Designing a minibinder against a TACK-group exosome protein

The chemical problem at this site is to satisfy two kinds of surface at once. The target offers an exposed strand edge, whose backbone needs hydrogen-bond partners, and beside it a hydrophobic patch bordered by charged side chains. The target is an exosome protein from the TACK group of archaea, possibly a single domain of it. All structures and binding effects here are computed, not measured.

Target sequence: MSSARATSVEYTAFIHATEDHDKVLTAVLNVMPPRLRGRADISVEETHGHYENPITILRACFRNPDQASESLTWVLSNMPPEDRTFLAGRLDLHLDEKSRVYIRLDKQEAFLGRIKLSYGNDVIRVRFTFKGAKNEVKELLLLMLG

Starting binder: MSKEHKSLISVVLEILKRLGLEPKARRLEENDGRVKFEITAKRKDGELYRITGRSNTKMTPEEIEQLKRVFGFED

Here is the predicted structure of the unmutated complex.
Amino acid sequence: MSSARATSVEYTAFIHATEDHDKVLTAVLNVMPPRLRGRADISVEETHGHYENPITILRACFRNPDQASESLTWVLSNMPPEDRTFLAGRLDLHLDEKSRVYIRLDKQEAFLGRIKLSYGNDVIRVRFTFKGAKNEVKELLLLMLG
Amino acid sequence: MSKEHKSLISVVLEILKRLGLEPKARRLEENDGRVKFEITAKRKDGELYRITGRSNTKMTPEEIEQLKRVFGFED
């Protein structure tokens, strides 16, 4: 029915000056399918946040539609039922007009190997880009969220 | 070296170490103290892998030379 298809995914995490880089890298890798963790394009960017405090930005991307689709399936299927229900009920807040879906995952839970939806500040931001109309993307995601 | 520039270097080193990557090619561009670099590395299974690093704050000439030494950008 739906012709929507994920075509890319980007994971973004901030590493603040007082954080352990290894923990944040582990957290980002843990929210990817195990098979794909060593295959992401990774970029590291150093900058300043508020009050000139240093921030390192870690980004990881898959631009292959098969890898992006695998990543989408993995993250949604490993999300706890209560989080899937919560996300499904608020999906319009996570979907933009360009058929991109934004999901934020708890960074500490990710370090521990768990997929846990978060609306806080200390998160891994996951952006899926889709081919397909916004309504087709929403239909697909509702089916996947169960 | 400043904390932020040390952090950039440390994160890239940790990625190379964690993923078992063997660097094979390196490219660096510098403009007004701001650097952008790319490391192409070989995975243990032989596939090539790309890491990009970027400083959006100005590095001193000494910091740039240290970055080059750490990652082997010297020709």

The 75-residue binder lays its first helix over the patch and pairs its third strand with the target strand running from D41 to E46. Each round changes the incumbent, meaning the best design so far, and is judged against it. Changes always refer to binder residues.

Round 1. The changes are S55K and N56H, at the end of the third strand. S55 hydrogen-bonds to target E46, while N56 bonds to target E45 and pairs with the backbone of E46. The variant is predicted to bind far less strongly, and it is dropped. No reliable pose emerges, so there are no new contacts to inspect. Larger side chains may crowd this end of the pairing, but I can't separate the two changes.

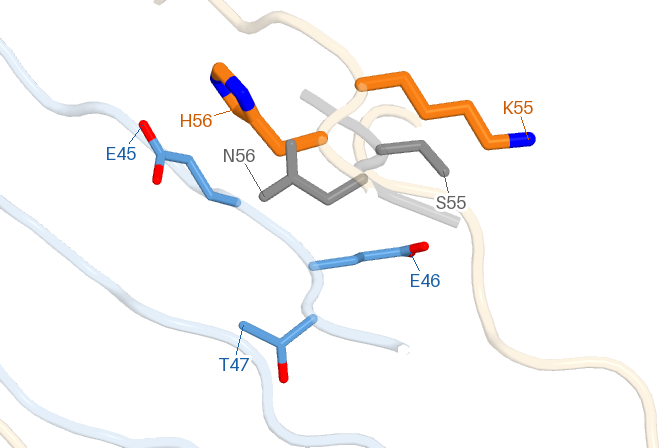
S55K and N56H near target E45, E46 and T47, with old side chains in gray, new ones in orange and target residues in blue. Here and below, any dashes link polar atoms that lie close in one sampled model; a bond that most other predictions lack is treated as absent in the text.

Round 2. R43I changes a second-strand arginine that hydrogen-bonds to the backbone of target G38 and sits near the like charge of target R39. In the prediction it looks like neither a better nor a worse binder, so the incumbent stays. The isoleucine rests against R39. Losing a hydrogen bond and relieving repulsion may roughly cancel.

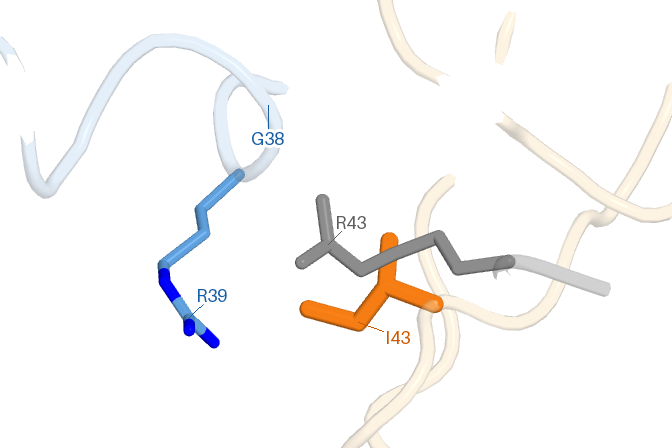
R43I beside target G38 and R39.

Round 3. V11Y comes with R54W. V11, in the first helix, packs against target I15, H21 and V44. R54 pairs with the backbone of target V44 and E46 and lies against E45. Our model suggests that the combination severely hinders recognition, and it is discarded. The binder has no dependable placement. A tyrosine may be too bulky for the enclosed site at 11, though the tryptophan could also be responsible.

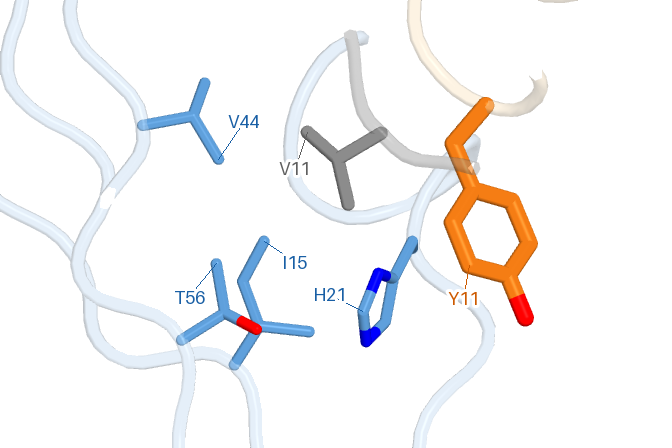
V11Y among target I15, H21, V44 and T56.

Round 4. D45P, E47Y and Y49E alter the third strand and the loop leading into it. D45 and E47 form salt bridges with target R39, while Y49 covers target G38, R39, A40 and I42 and bonds to the A40 backbone. Against the incumbent, the predicted result is far worse, so nothing is kept. The model cannot settle on a pose. Removing the salt bridges and the aromatic packing together may be too much, and proline could distort the loop.

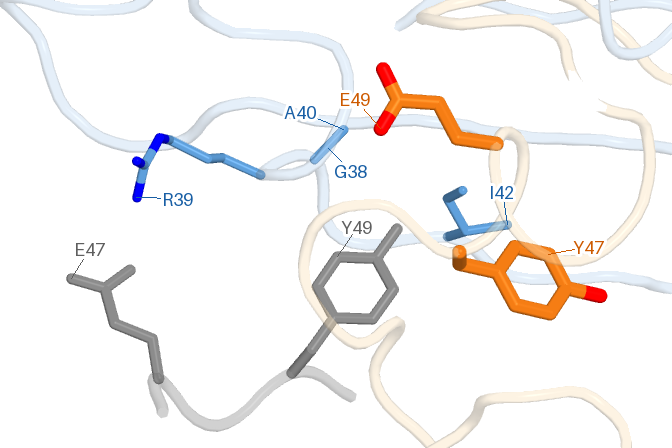
Y49E and E47Y laid onto the earlier design's pose, near target G38, R39, A40 and I42.

Round 5. Next come R50A, R54K and N56S. R50 forms a salt bridge with target D41, and R54 and N56 pair with the target strand around E45. The computed binding outlook is likely neutral, and the incumbent remains. A50 only grazes D41 and I42, but K54 and S56 preserve the backbone pairing, with S56 still bonding to E45 and now touching target T47. I infer that the backbone matters more here than these particular side chains.

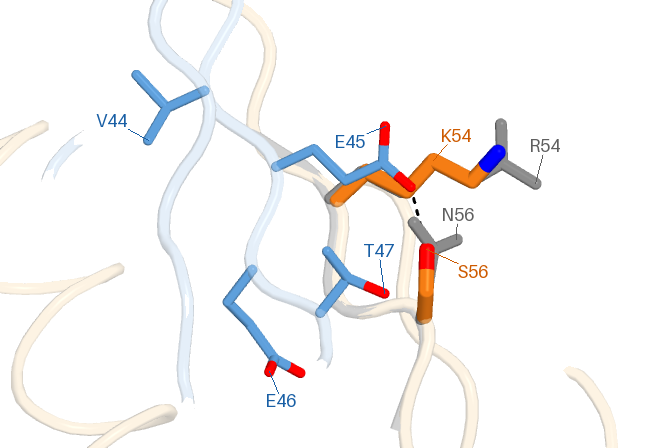
N56S and R54K along target V44, E45, E46 and T47.

Round 6. This round combines E14W, G53S and R54K. E14 lies against target D22 and L25, close to the negative charge of D22. G53 just brushes target V44, and R54 pairs with the target strand. The variant is predicted to bind less strongly and is set aside. W14 bonds to D22 but no longer packs on L25, and S53 bonds to the V44 backbone. Elsewhere, binder S7 and S55 lose their hydrogen bonds to target T56 and E46. K54 keeps its pairing and was tolerated in round 5, so I suspect the added bulk at 14 or 53.

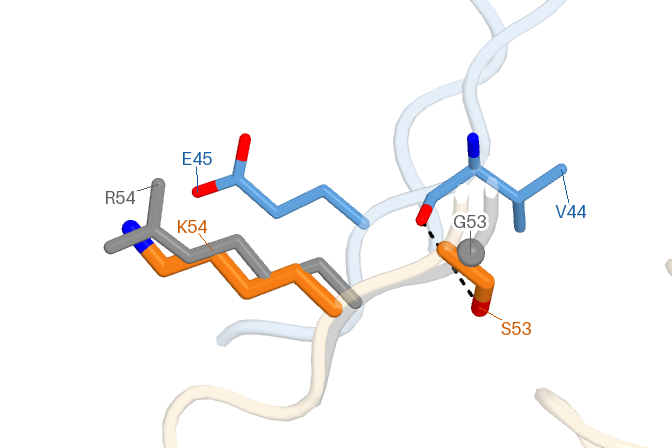
R54K and G53S opposite target V44 and E45.

Round 7. E47D shortens a third-strand acid that forms a salt bridge with target R39. The modelled variant looks as good a binder as the incumbent, which stays. The aspartate makes the same bridge, presumably because the flexible arginine can reach either acid.

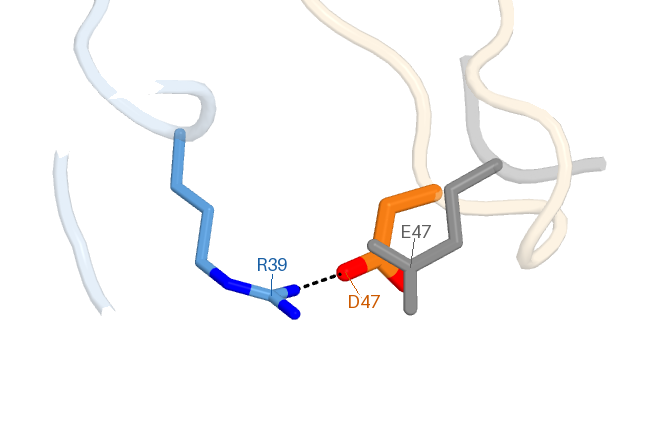
E47D next to target R39.

Round 8. E14L changes the helix glutamate that sits against target L25 and the similarly charged D22. Our model suggests that it enhances recognition, and it becomes the incumbent. L14 packs against target H21, D22 and L25, and binder S10 gains a hydrogen bond to H21. The likely explanation is that leucine removes the repulsion while fitting the nonpolar parts of this target helix.

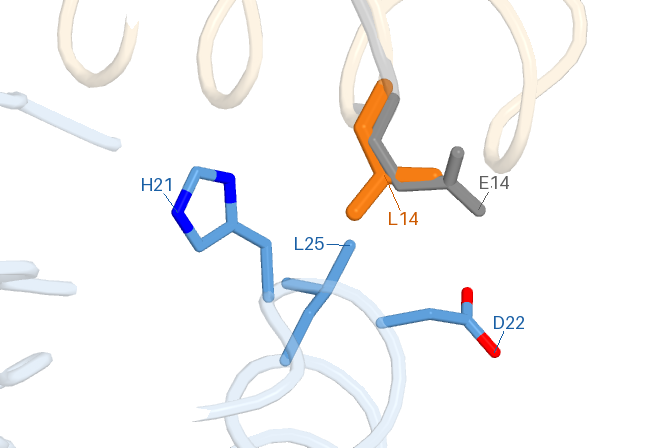
E14L against target H21, D22 and L25.

Round 9. L14H is paired with T57N. L14 covers target H21, D22 and L25, while T57, in the loop after the third strand, bonds to target E46 and packs against E46 and H48. The prediction comes out worse, so the incumbent holds. H14 bonds to D22 but leaves L25, and N57 bonds to H48 but leaves E46. Binder S7 also loses a bond to target H21. As with tryptophan, a hydrogen bond from 14 may be a poor trade for packing, although T57N could contribute.

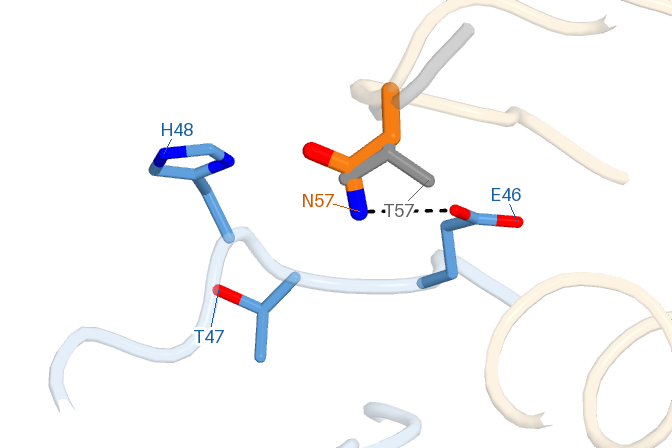
T57N near target E46, T47 and H48.

Round 10. G53Y puts a large ring in the middle of the pairing strand, where glycine has only slight contact with target V44. The predicted binding outlook is strongly negative, and the change is rejected. No trustworthy pose is found. Glycine's sparse contacts probably conceal a lack of room for a side chain, which would also fit the G53S variant in round 6.

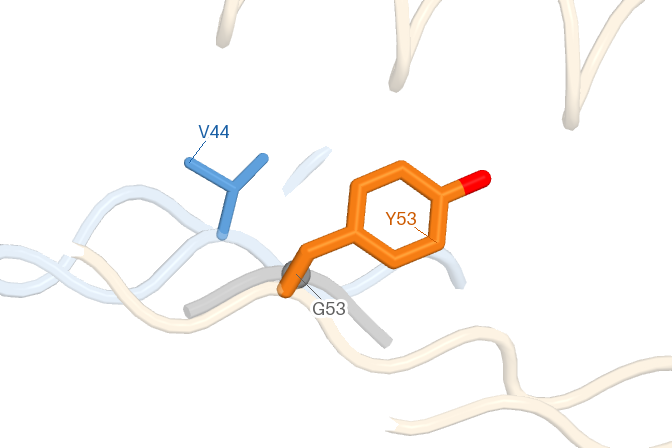
G53Y beside target V44.

Round 11. The changes are E4D, I15L and R43E. E4, early in the helix, bonds to target H48 and lies against P54 and the like-charged E46. Binder I15 packs against target L25 and I42, and R43 bonds to target G38 and touches R39. The variant is expected to bind less strongly and is not kept. D4 retains H48 and P54, L15 keeps the same partners, and E43 hardly reaches R39, forming no salt bridge. Binder S55 loses its bond to target E46, and T57 its packing there. These scattered differences don't identify a culprit.

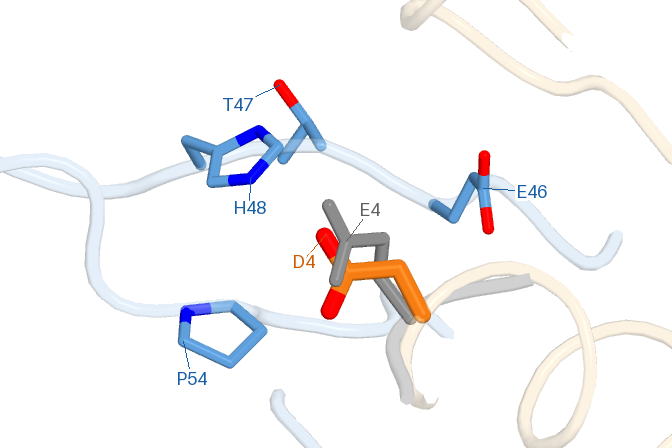
E4D near target E46, T47, H48 and P54.

Round 12. S7R, V11M and K17R all lie in the first helix. S7 hydrogen-bonds to target H21 and T56, V11 sits among target I15, H21 and V44, and K17 has no lasting target contact. The modelled variant looks like a better binder and becomes the incumbent. R7 forms a salt bridge with target E46, bonds to T56 and packs against A17 and H21. M11 keeps valine's partners and reaches target L58, while R17 stays off the interface. Charge pairing and a flexible side chain that fills the patch are plausible reasons, but neither is tested alone.

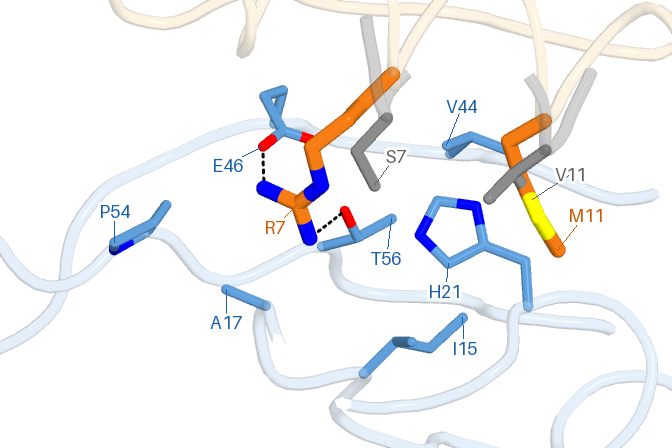
V11M and S7R among target I15, A17, H21, V44, E46, P54 and T56.

Round 13. Here the changes are L14M, R43K and T52S. L14 covers target H21, D22 and L25, R43 bonds to target G38, and T52 pairs with the backbone of target I42 and V44 while touching S43. Our model suggests that recognition is essentially unaffected, so the incumbent stays. M14 keeps leucine's partners, K43 only skims G38, and S52 keeps the pairing without the S43 contact. Retaining aliphatic packing and backbone bonds seems to be enough.

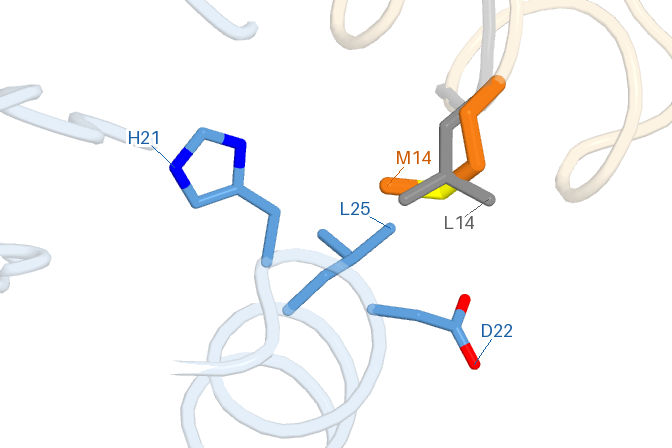
L14M against target H21, D22 and L25.

Round 14. L8R comes with S55G. L8 packs against target V44 from the helix, and S55 now makes only faint contact with target E46. The computed result is far worse than the incumbent, which remains. There is no convincing pose. Burying a charge against valine is probably costly, and glycine may also loosen the end of the strand.

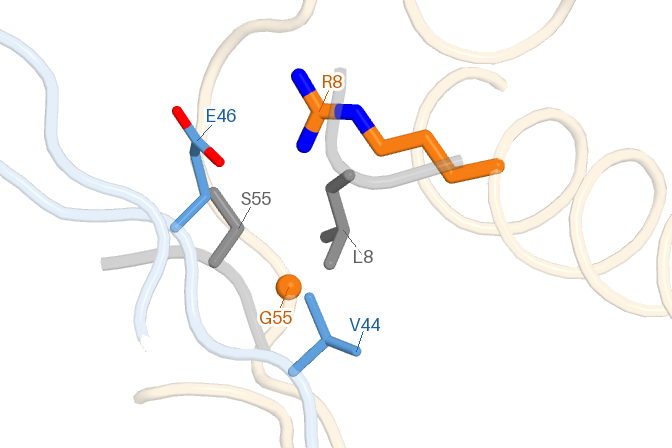
L8R and S55G laid onto the earlier design's pose, near target V44 and E46.

Round 15. This round makes R7L, L19P and Y49E. R7 bridges to target E46 and also contacts A17, H21 and T56. L19 rests on target L29, and Y49 bonds to and packs against target R39. The modelled binding outlook is very negative, and all three are dropped. L7 keeps only A17, P19 has no persistent contact, and E49 merely grazes the target. Binder R18 also loses its salt bridge to target D22 and its bond to T26. The missing E46 bridge and a proline disturbing the helix are both reasonable suspects.

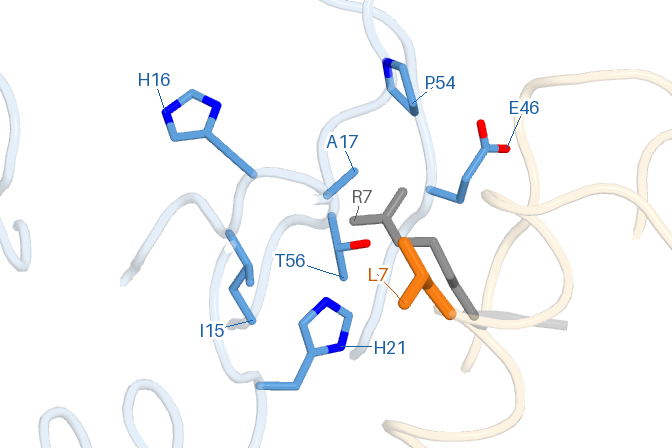
R7L near target I15, H16, A17, H21, E46, P54 and T56.

Round 16. Y49D on its own replaces the tyrosine that bonds to and lies against target R39. The variant is predicted to bind about as strongly, and the incumbent stays. D49 still packs against R39, though it is near the like charge of target D41. The ring therefore seems dispensable, which suggests that the accompanying changes mattered in rounds 4 and 15, although glutamate need not behave like aspartate.

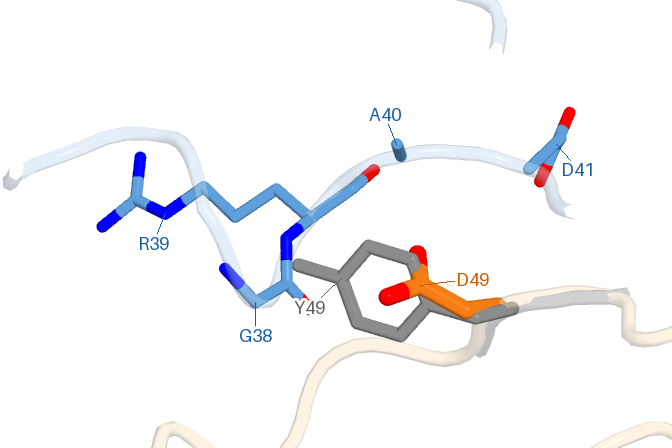
Y49D near target G38, R39, A40 and D41.

Round 17. E4N, I15W and R43D come together. E4 touches target E46 and H48, binder I15 packs against target L25 and I42, and R43 bonds to target G38. In the prediction this looks like a far worse binder, and it is discarded. The pose shifts, with W15 lying against target L29 and R37. N4 bonds to target E46 and T56, and D43 loses steady contact. Binder M11 comes away from target I15 and L58, and V12 from target V44. My guess is that the tryptophan displaces the helix, though it isn't isolated.

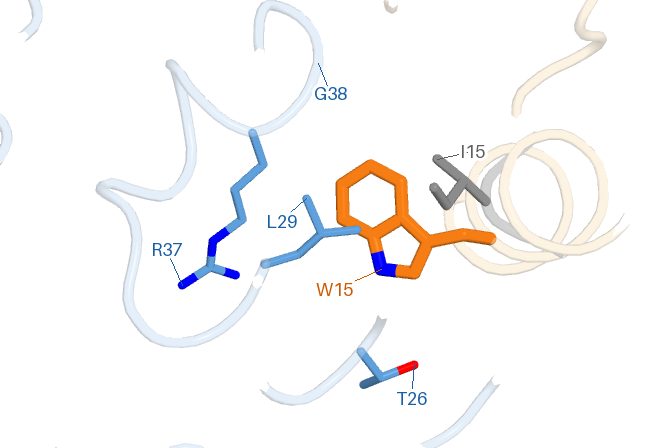
I15W near target T26, L29, R37 and G38, with the old binder laid onto the new pose.

Round 18. Y49I and R50K are neighbors in the third strand. Y49 bonds to and packs against target R39. R50 forms a salt bridge with target D41 and pairs with the I42 backbone, but sits near the positive target R63. Our model suggests that the pair enhances recognition, making this the new incumbent. I49 packs against R39, and K50 keeps the backbone bonds while losing both the bridge and the repulsion. Binder I51 now packs against target I42, and R7 against target P54. Isoleucine's preference for strands and the relief of repulsion may both help, but the credit belongs to the pair.

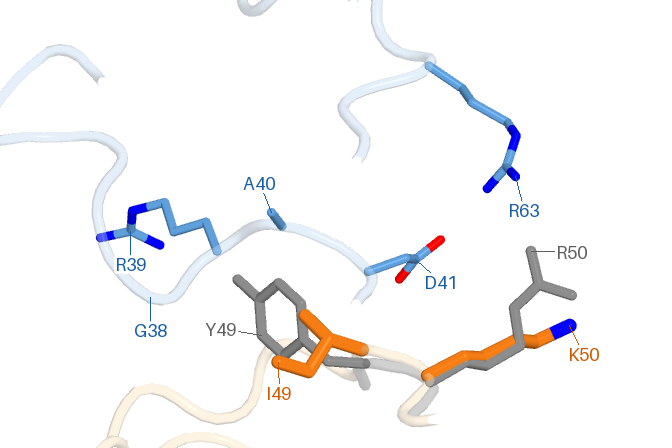
Y49I and R50K near target G38, R39, A40, D41 and R63.

Round 19. E4S changes a glutamate that by now only brushes target E46 and H48. The predicted result is equivalent, so the incumbent is retained. S4 makes similarly faint contact with E46, suggesting that this position contributes little in the current pose.

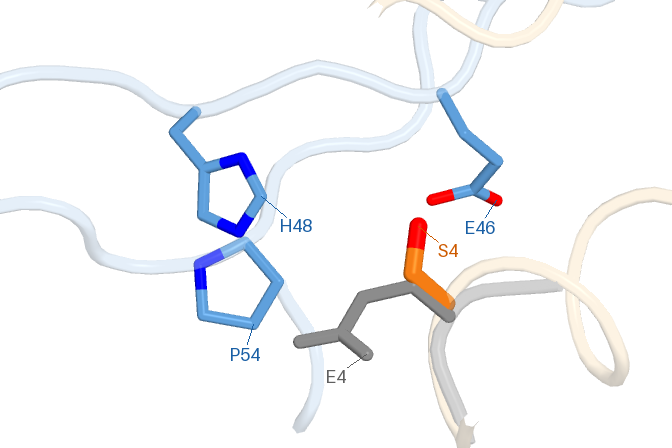
E4S near target E46, H48 and P54.

The best design overall is the one from round 18, carrying S7R, V11M, E14L, K17R, Y49I and R50K. It is predicted to bind far better than the starting design, and its interface is modelled with confidence.

Final binder: MSKEHKRLISMVLLILRRLGLEPKARRLEENDGRVKFEITAKRKDGELIKITGRSNTKMTPEEIEQLKRVFGFED

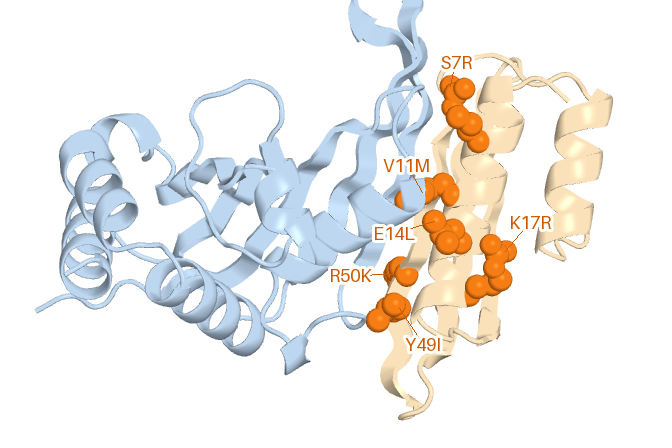
The whole final complex, with the target in pale blue, the binder in pale orange and side chains that differ from the start as orange spheres.

So what does this target want? The predictions favor aliphatic side chains along the binder's first helix: L8 and V12 over target V44, methionine at 11 reaching target L58, leucine or methionine at 14 over target H21 and L25, and isoleucine at 15 against target I42. Around that patch they favor complementary charges, with binder R7 meeting target E46, R18 meeting target D22, and acids at 45 and 47 meeting target R39.

They also favor intact backbone pairing from binder positions 50, 52, 54 and 56 to target I42, V44 and E46, with glycine kept at 53. The side chains at those pairing positions tolerate some variation, as do those at 4, 43 and 49, and the best design has isoleucine at 49 beside lysine at 50.

The clearest things to avoid are a bulky residue at 53 and an acid at 14 facing target D22. Rings at 11, 14 or 15, a charge at 8, proline at 19 or 45, and replacements for S55 are also predicted risks, though each appears only alongside other changes.